# Side-chain recognition between a minibinder and a DUF4913 protein

The target was a DUF4913 domain-containing protein from Actinomycetes, possibly a single domain of it: MLPFPPPPGAVLRALELLKNARRGDRGGVAQAGAVADLERPWEPATCTGELGAAVWSWCDDVVAWINHEYAWRPAQMVPACWPHHAHIARELPVLAVLRWEAENAAGPQLMEEWNRYAFPMFCDRMAQRLGESTCRTGRHQDWPAESRYTAFLDASR

The starting design was a 91-residue minibinder: RRRELRRLYRELARASDADWKAQADFFVAFFAFMRRATGEEADEIRRRPVLAQIKYATERSPELKALYEAKERAREAVRQVRREIREVLNQ

Co-folded model of the target and the binder:
Amino acid sequence: MLPFPPPPGAVLRALELLKNARRGDRGGVAQAGAVADLERPWEPATCTGELGAAVWSWCDDVVAWINHEYAWRPAQMVPACWPHHAHIARELPVLAVLRWEAENAAGPQLMEEWNRYAFPMFCDRMAQRLGESTCRTGRHQDWPAESRYTAFLDASR
Amino acid sequence: RRRELRRLYRELARASDADWKAQADFFVAFFAFMRRATGEEADEIRRRPVLAQIKYATERSPELKALYEAKERAREAVRQVRREIREVLNQ
């Protein structure tokens, strides 16, 4: 069994800052405004510079791990072109951080929830969105997000 | 006012999509480059922070350097549109 890839230092630092902000002052009560100002590794749009690059790189390591440990059938594989799929790119950092938290929990409940809910639901959503695309065979097929958004805006006039 | 905000939010959508595509183009190429890179220098660089790995790759691949610069320009374009929206909202 291959071990889950640990987050790089930039991601660990960001997670520690968020953990400290949530515990805040005395009593461990987080201040909502303080967390909202911090970069959150599970939200790539909030991340810049080194942290942003580290999240992308860590997610690619996590993809390799998922594909080694869980992808029995080709339909269960995360494609190498995952960065081109915005829905995968949005969901994958969340899945990775949830797994890391489960790896570091004092009890098994977070790991049981990851196994029962987070991971299988991620796989189901990914499979539905990829459908019969050629992405699983290494030939990326663009998703027409911009044209669909433009059509929505034009229709809502 | 409302017409200008609608124009700016359409611009934001286009800039955000271009930014995502530029990020994805760069990182797919970067991951492929690093997976193909071999030798003692490459093995050492893989142990370093990601920005060091990016510097290593972009110094050796003009294509990666161009993609990196394109993603930085796309990110700045998003920031600019967001600044314009904030200015209109503060009027």

The site combined a helical stretch of the target, bearing Glu50, Ala53, Ala54, Trp56, Ser57 and Asp60, with a neighbouring segment from Ala80 to Ala89 that included Pro83 and His84. The binder met it mainly with its first helix, supported by its third. Nothing was measured: all structures and effects on binding were computed.

## Step 1: leucine at 31, glutamine at 49

The binder received leucine in place of Phe31, which lay against the target's Trp56, Ser57 and Asp60, and glutamine in place of Pro49, a loop residue that grazed the target's Glu50.

Predicted affinity was far lower, and the starting design was retained. Gln49 packed on Glu50, which also gained hydrogen bonds from the binder's backbone, but Leu31 no longer reached Trp56. The lost aromatic contact may have outweighed those gains.

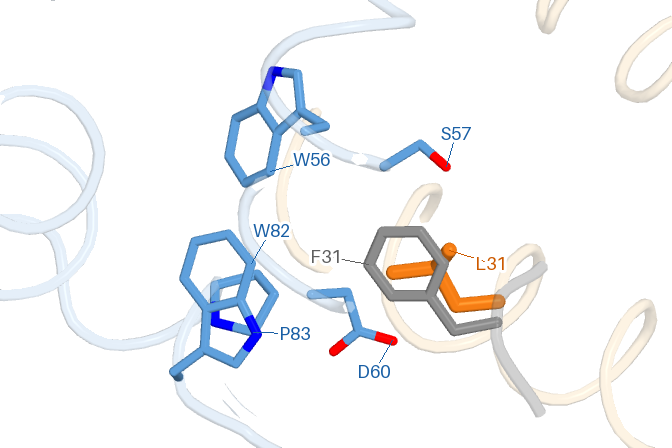
Leucine in place of Phe31 near the target's Trp56, Ser57 and Asp60, with the old side chain gray, the new one orange and target residues blue. Each close-up shows one of several predicted models, with close polar atoms joined by dashes; the text goes by what most predictions agree on, which may be fewer bonds.

## Step 2: leucine at 10 and 24

Leucine was put in place of both Arg10, which sat near the like charge of the target's Arg157, and Ala24, which rested on the target's Pro83 and His84.

The pair gave much lower predicted affinity and was dropped. No reliable binding pose emerged. Removing a repulsion should have been harmless, so crowding at position 24 seemed the likelier cause.

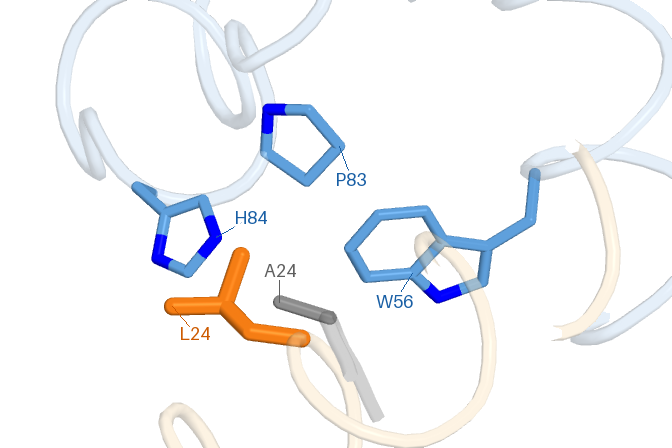
Leucine in place of Ala24, with the target's Trp56, Pro83 and His84.

## Step 3: asparagine at 25, glutamine at 75, glutamate at 89

This step put asparagine in place of Asp25, glutamine in place of Arg75 and glutamate in place of Leu89. Asp25 had only brushed the target's His84, and Arg75 its Cys47. Leu89, like Arg75 in the fourth helix, had no lasting target contact.

Predicted affinity was higher, making this the best design so far, and all three substitutions were carried forward. Asn25 still brushed His84, while Gln75 and Glu89 made no stable contact. Elsewhere, the binder's Gln23 gained a hydrogen bond to the target's Trp56, and its Trp20 traded the target's Ala86 and Pro83 backbone for Pro44. These contacts did not clearly explain the gain.

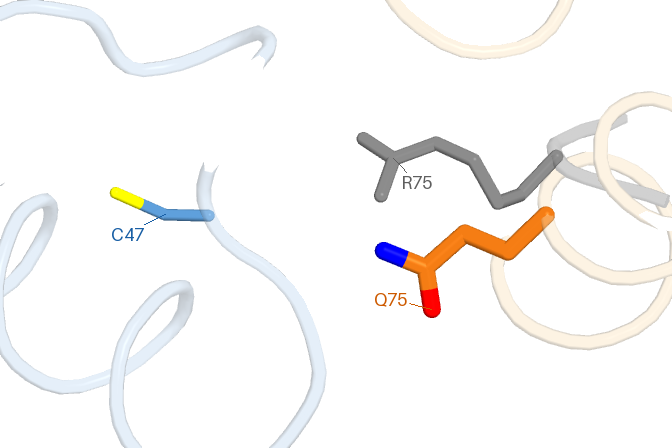
Glutamine in place of Arg75, with the target's Cys47.

## Step 4: aspartate at 24, alanine at 28

Aspartate in place of Ala24 was combined with alanine in place of Val28. Both original residues packed from the first helix against the target's Pro83 and His84.

Predicted affinity fell steeply, and neither was kept. The binder shifted, with Ala28 holding both contacts and Asp24 losing His84. A carboxylate pressed against proline's nonpolar ring would plausibly give up water with little in return.

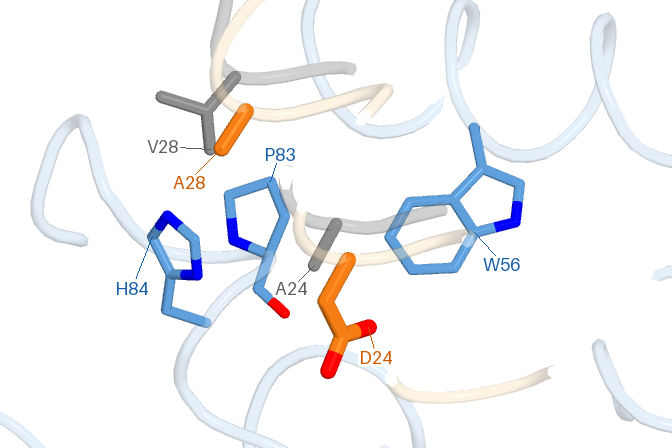
Aspartate in place of Ala24 and alanine in place of Val28, beside the target's Pro83 and His84.

## Step 5: arginine at 21, glutamate at 27

The binder took arginine in place of Lys21, which formed a salt bridge with the target's Glu146, and glutamate in place of Phe27, which covered the target's Ala53 and Trp56.

This variant was set aside with far lower predicted affinity. The pose moved, and Arg21 bonded to the target's Asp142 and Trp143 backbone. Glu27 lost Ala53, and the binder's Gln23 lost its hydrogen bond to Trp56. Charge probably suited this nonpolar patch poorly.

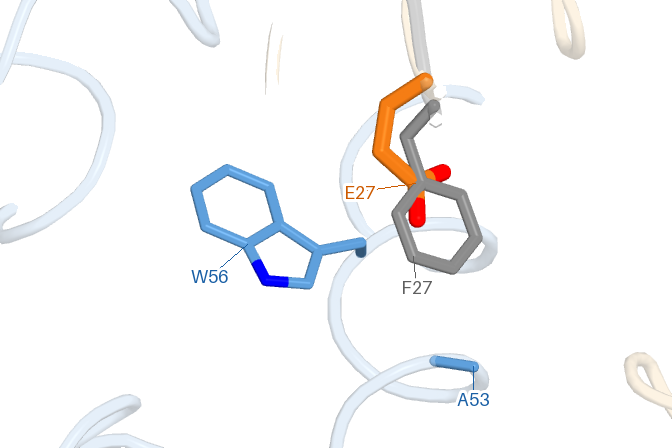
Glutamate in place of Phe27, with the target's Ala53 and Trp56.

## Step 6: arginine at 21, glutamate at 28

Arginine in place of Lys21, the partner of the target's Glu146, returned alongside glutamate in place of Val28, which leaned on the target's Pro83 and His84.

Predicted affinity was essentially unchanged, so the best design so far stood. Arg21 found no regular partner. Glu28 kept valine's contacts, reached the target's Cys81 and hydrogen-bonded to His84, suggesting room for a polar group. That Arg21 was tolerated here pointed to Glu27 as the liability in step 5.

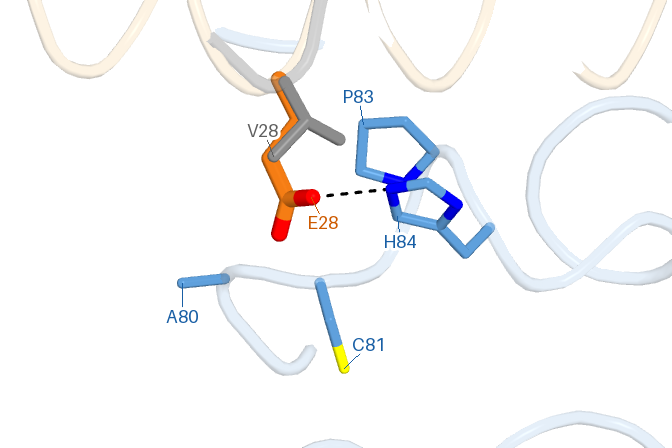
Glutamate in place of Val28, with the target's Cys81, Pro83 and His84.

## Step 7: valine at 20, tyrosine at 24

Valine went in place of Trp20, which lay on the target's Pro44, Trp56 and Ala89, and tyrosine in place of Ala24, next to the target's Pro83 and His84.

The result was much lower predicted affinity, and both were discarded. The complex could not be modelled with confidence. Either losing a broad ring at 20 or forcing one in at 24 could have been responsible.

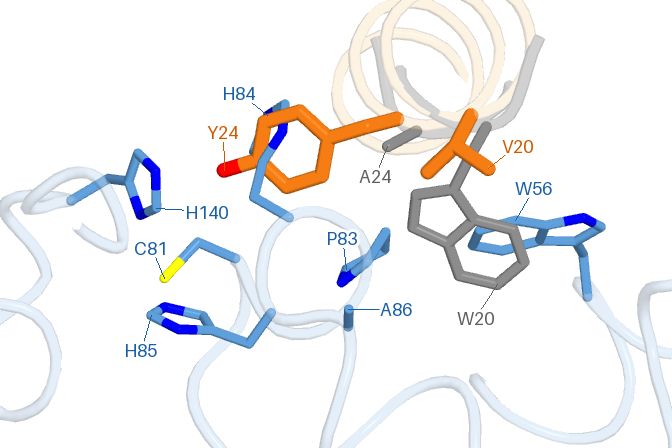
Valine in place of Trp20 and tyrosine in place of Ala24, overlaid on the earlier design's pose near the target's Trp56, Pro83, His84 and Ala86.

## Step 8: tryptophan at 27, tyrosine at 31

The binder was given tryptophan in place of Phe27 and tyrosine in place of Phe31. Both phenylalanines touched the target's Trp56, with Phe27 also on Ala53 and Phe31 on Ser57 and Asp60.

Predicted affinity was lower, and the phenylalanines stayed. Trp27 preserved its contacts. Tyr31 hydrogen-bonded to the Trp56 backbone and packed on Asp60 and the target's Trp82, but gave up packing on Trp56 and Ser57. The larger, more polar rings perhaps fitted less snugly.

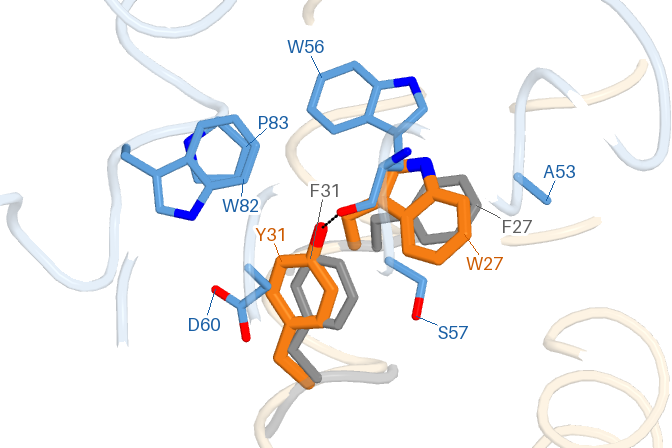
Tryptophan in place of Phe27 and tyrosine in place of Phe31, around the target's Ala53, Trp56, Asp60 and Trp82.

## Step 9: alanine at 23, threonine at 50, lysine at 51

Alanine in place of Gln23, which hydrogen-bonded to the target's Trp56, accompanied threonine in place of Val50 and lysine in place of Leu51. From the third helix, Val50 contacted the target's Ala53, Ala54 and Ser57, and Leu51 its Glu50.

A large drop in predicted affinity ruled out the set. Ala23 touched Trp56 without the hydrogen bond, Thr50 retained only Ala53, and Lys51 failed to pair with Glu50. Each loss may have contributed.

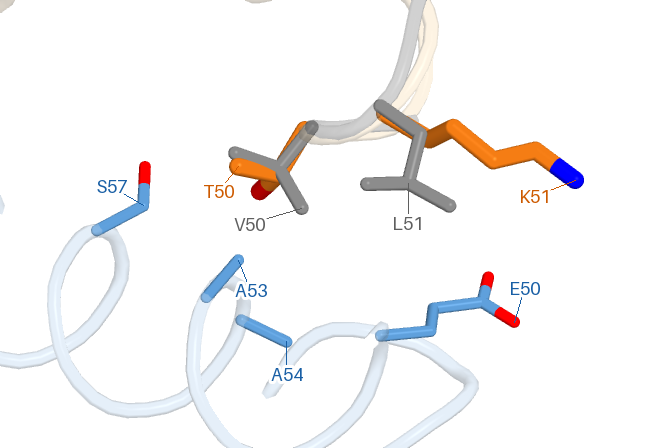
Threonine in place of Val50 and lysine in place of Leu51, facing the target's Glu50, Ala53, Ala54 and Ser57.

## Step 10: leucine at 24, threonine at 25, glutamine at 50

This variant had leucine in place of Ala24, threonine in place of Asn25 and glutamine in place of Val50. Ala24 met the target's Pro83 and His84, Asn25 skimmed His84, and Val50 sat on the target's Ala53, Ala54 and Ser57.

Predicted affinity was far lower, and nothing was carried forward. No dependable pose was found. Added bulk at 24 and a long polar side chain facing the target's alanines were both plausible causes.

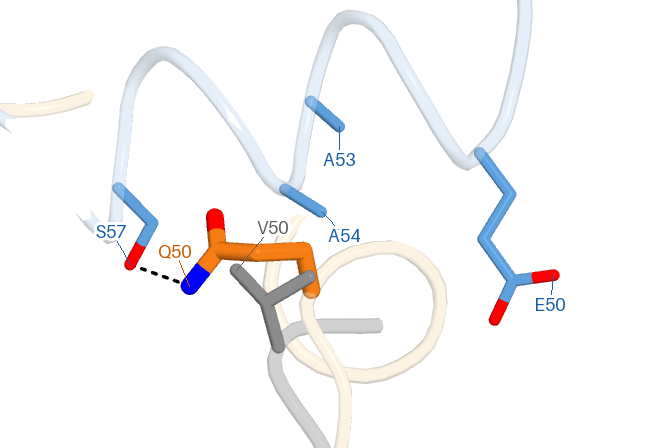
Glutamine in place of Val50, with the target's Ala53, Ala54 and Ser57.

## Step 11: isoleucine at 24, leucine at 54

Isoleucine was tried in place of Ala24, against the target's Pro83 and His84, with leucine in place of Ile54, a third-helix residue in marginal contact with the target's Ala53.

The pair was rejected, its predicted affinity much lower. Both new residues kept the old contacts, but the binder's Val50 lost the target's Ser57. That seemed too little to explain the fall, though a branched side chain at 24 may have strained the fit.

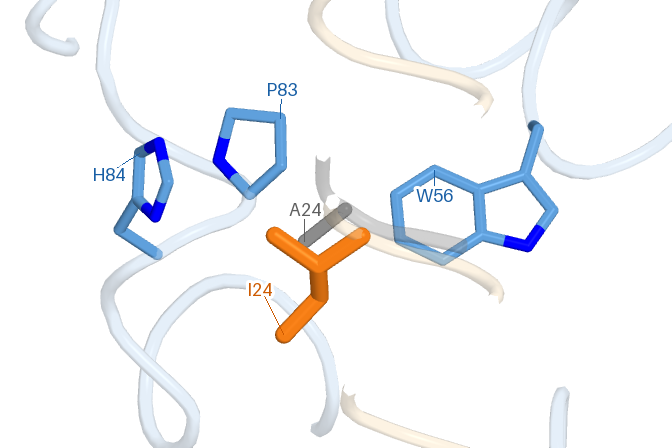
Isoleucine in place of Ala24, with the target's Trp56, Pro83 and His84.

## Step 12: histidine at 20, alanine at 28, tyrosine at 49

The binder gained histidine in place of Trp20, alanine in place of Val28 and tyrosine in place of Pro49. Trp20 had contacted the target's Pro44, Trp56 and Ala89, Val28 its Pro83 and His84, and Pro49, faintly, its Glu50.

Predicted affinity hardly moved, and the variant was not adopted. His20 packed only on the target's Ala86, while Tyr49 packed and hydrogen-bonded with Glu50, possibly compensating. Ala28 kept valine's contacts, and its tolerance here cast suspicion on Asp24 in step 4.

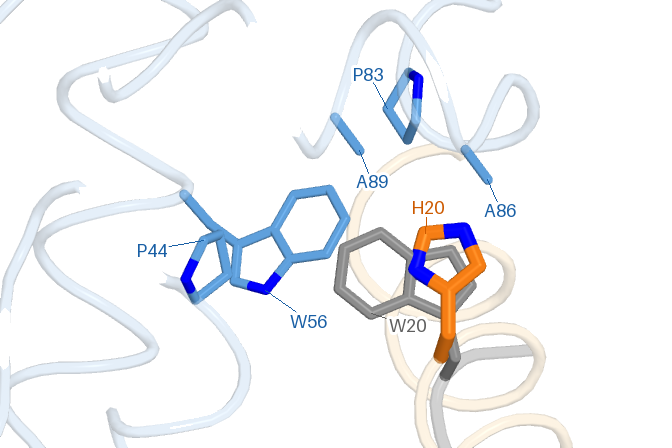
Histidine in place of Trp20, with the target's Pro44, Trp56, Ala86 and Ala89.

## Step 13: phenylalanine at 23, alanine at 35, valine at 54

Phenylalanine in place of Gln23 came with alanine in place of Arg35 and valine in place of Ile54. Gln23 hydrogen-bonded to the target's Trp56, Arg35 formed a salt bridge with its Asp60, and Ile54 grazed its Ala53.

Predicted affinity dropped sharply, leaving the best design so far in place. Phe23 packed on Trp56 without hydrogen bonding, and neither Ala35 nor Val54 held a contact. The lost polar interactions were the likeliest cost.

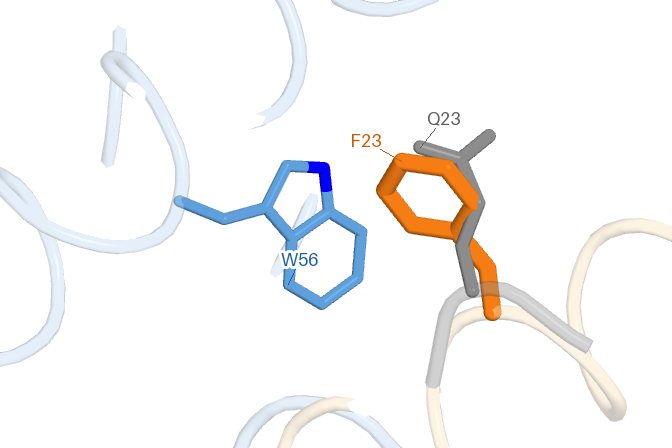
Phenylalanine in place of Gln23, beside the target's Trp56.

## Step 14: leucine at 24, tyrosine at 35

Leucine in place of Ala24, which abutted the target's Pro83 and His84, was paired with tyrosine in place of Arg35, the salt-bridge partner of the target's Asp60.

With far lower predicted affinity, the pair went no further. Leu24 still touched Pro83 and His84, but Tyr35 made no lasting contact. Crowding, the missing charge pair, or both could have accounted for it.

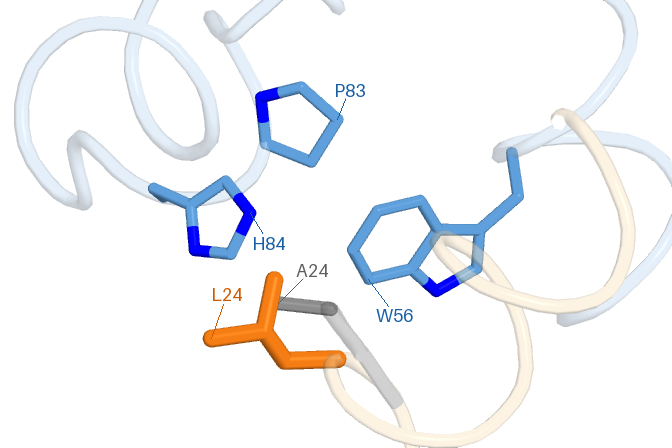
Leucine in place of Ala24, near the target's Trp56, Pro83 and His84.

## Step 15: glycine at 1, histidine at 28

Glycine went in place of Arg1, a terminal residue without stable target contact, and histidine in place of Val28, which rested on the target's Pro83 and His84.

Predicted affinity rose, and both substitutions entered the best design so far. His28 kept valine's contacts, added the target's Cys81 and hydrogen-bonded to His84. The binder's Phe31 also reached the target's Trp82 and Pro83, though its Trp20 left Pro44. Glu28 had made the same contacts as His28 without a gain, so the largely uncharged ring may have packed better, although an effect of Gly1 could not be excluded.

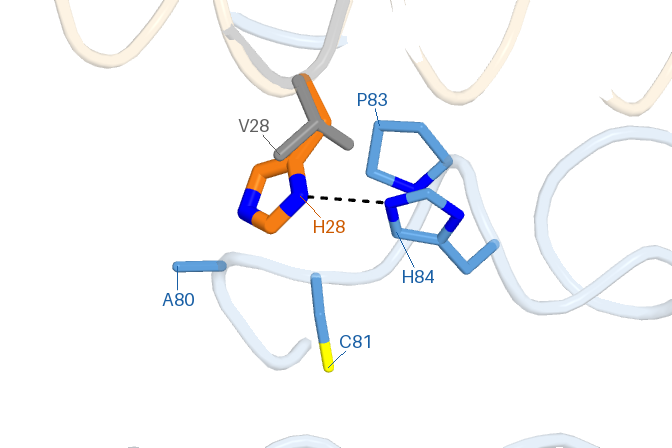
Histidine in place of Val28, with the target's Cys81, Pro83 and His84.

## Step 16: tyrosine at 31, tryptophan at 50 and 51

Tyrosine was put in place of Phe31, by then touching the target's Trp56, Ser57, Asp60, Trp82 and Pro83. Tryptophan went in place of both Val50, on the target's Ala53, Ala54 and Ser57, and Leu51, on its Glu50.

Predicted affinity was much lower, and none was retained. The binder had no trustworthy pose. Since Tyr31 had allowed one in step 8, the bulky tryptophans were the stronger suspects.

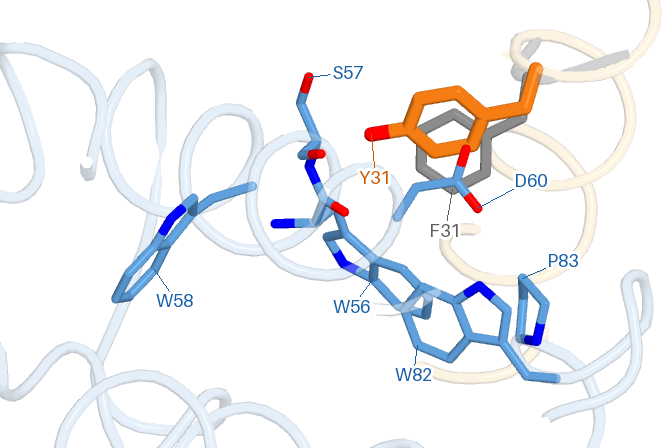
Tyrosine in place of Phe31, superimposed on the earlier design's pose near the target's Trp56, Asp60, Trp82 and Pro83.

## The final design

The best design overall came from step 15. It differed from the start by Gly1, Asn25, His28, Gln75 and Glu89, and had higher predicted affinity and a confidently modelled interface.

Its sequence was: GRRELRRLYRELARASDADWKAQANFFHAFFAFMRRATGEEADEIRRRPVLAQIKYATERSPELKALYEAKERAQEAVRQVRREIREVENQ

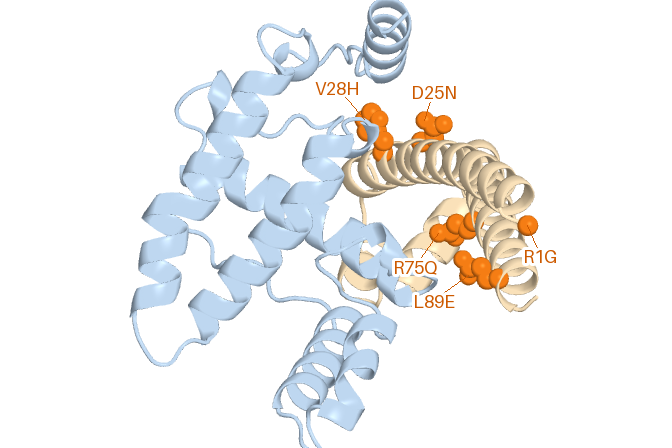
The final complex, with the target pale blue, the binder pale orange and side chains that differ from the start as orange spheres.

## What the target wanted from a binder

Because substitutions always came in groups, preferences at single positions remained inferences. Around the target's Trp56, the predictions favored phenylalanine at binder positions 27 and 31 and a hydrogen-bonding glutamine at 23, with arginine at 35 to pair with the target's Asp60. From the third helix, they favored compact, nonpolar Val50 against the target's Ala53 and Ala54, and Leu51 against its Glu50.

Facing the target's Pro83 and His84, binder position 24 appeared to need alanine, since every variant with anything larger had far lower predicted affinity. Position 28 was more permissive, and the best design held a histidine there that both packed and hydrogen-bonded. The binder's Trp20 finished on the target's His84, His85 and Ala86, but its partners varied, and histidine was tolerated there in one combination.

The predictions argued against bulk at binder position 24, charge at 27, smaller or more polar residues at 31, polar or large residues at 50, and losing the polar interactions at 23 and 35.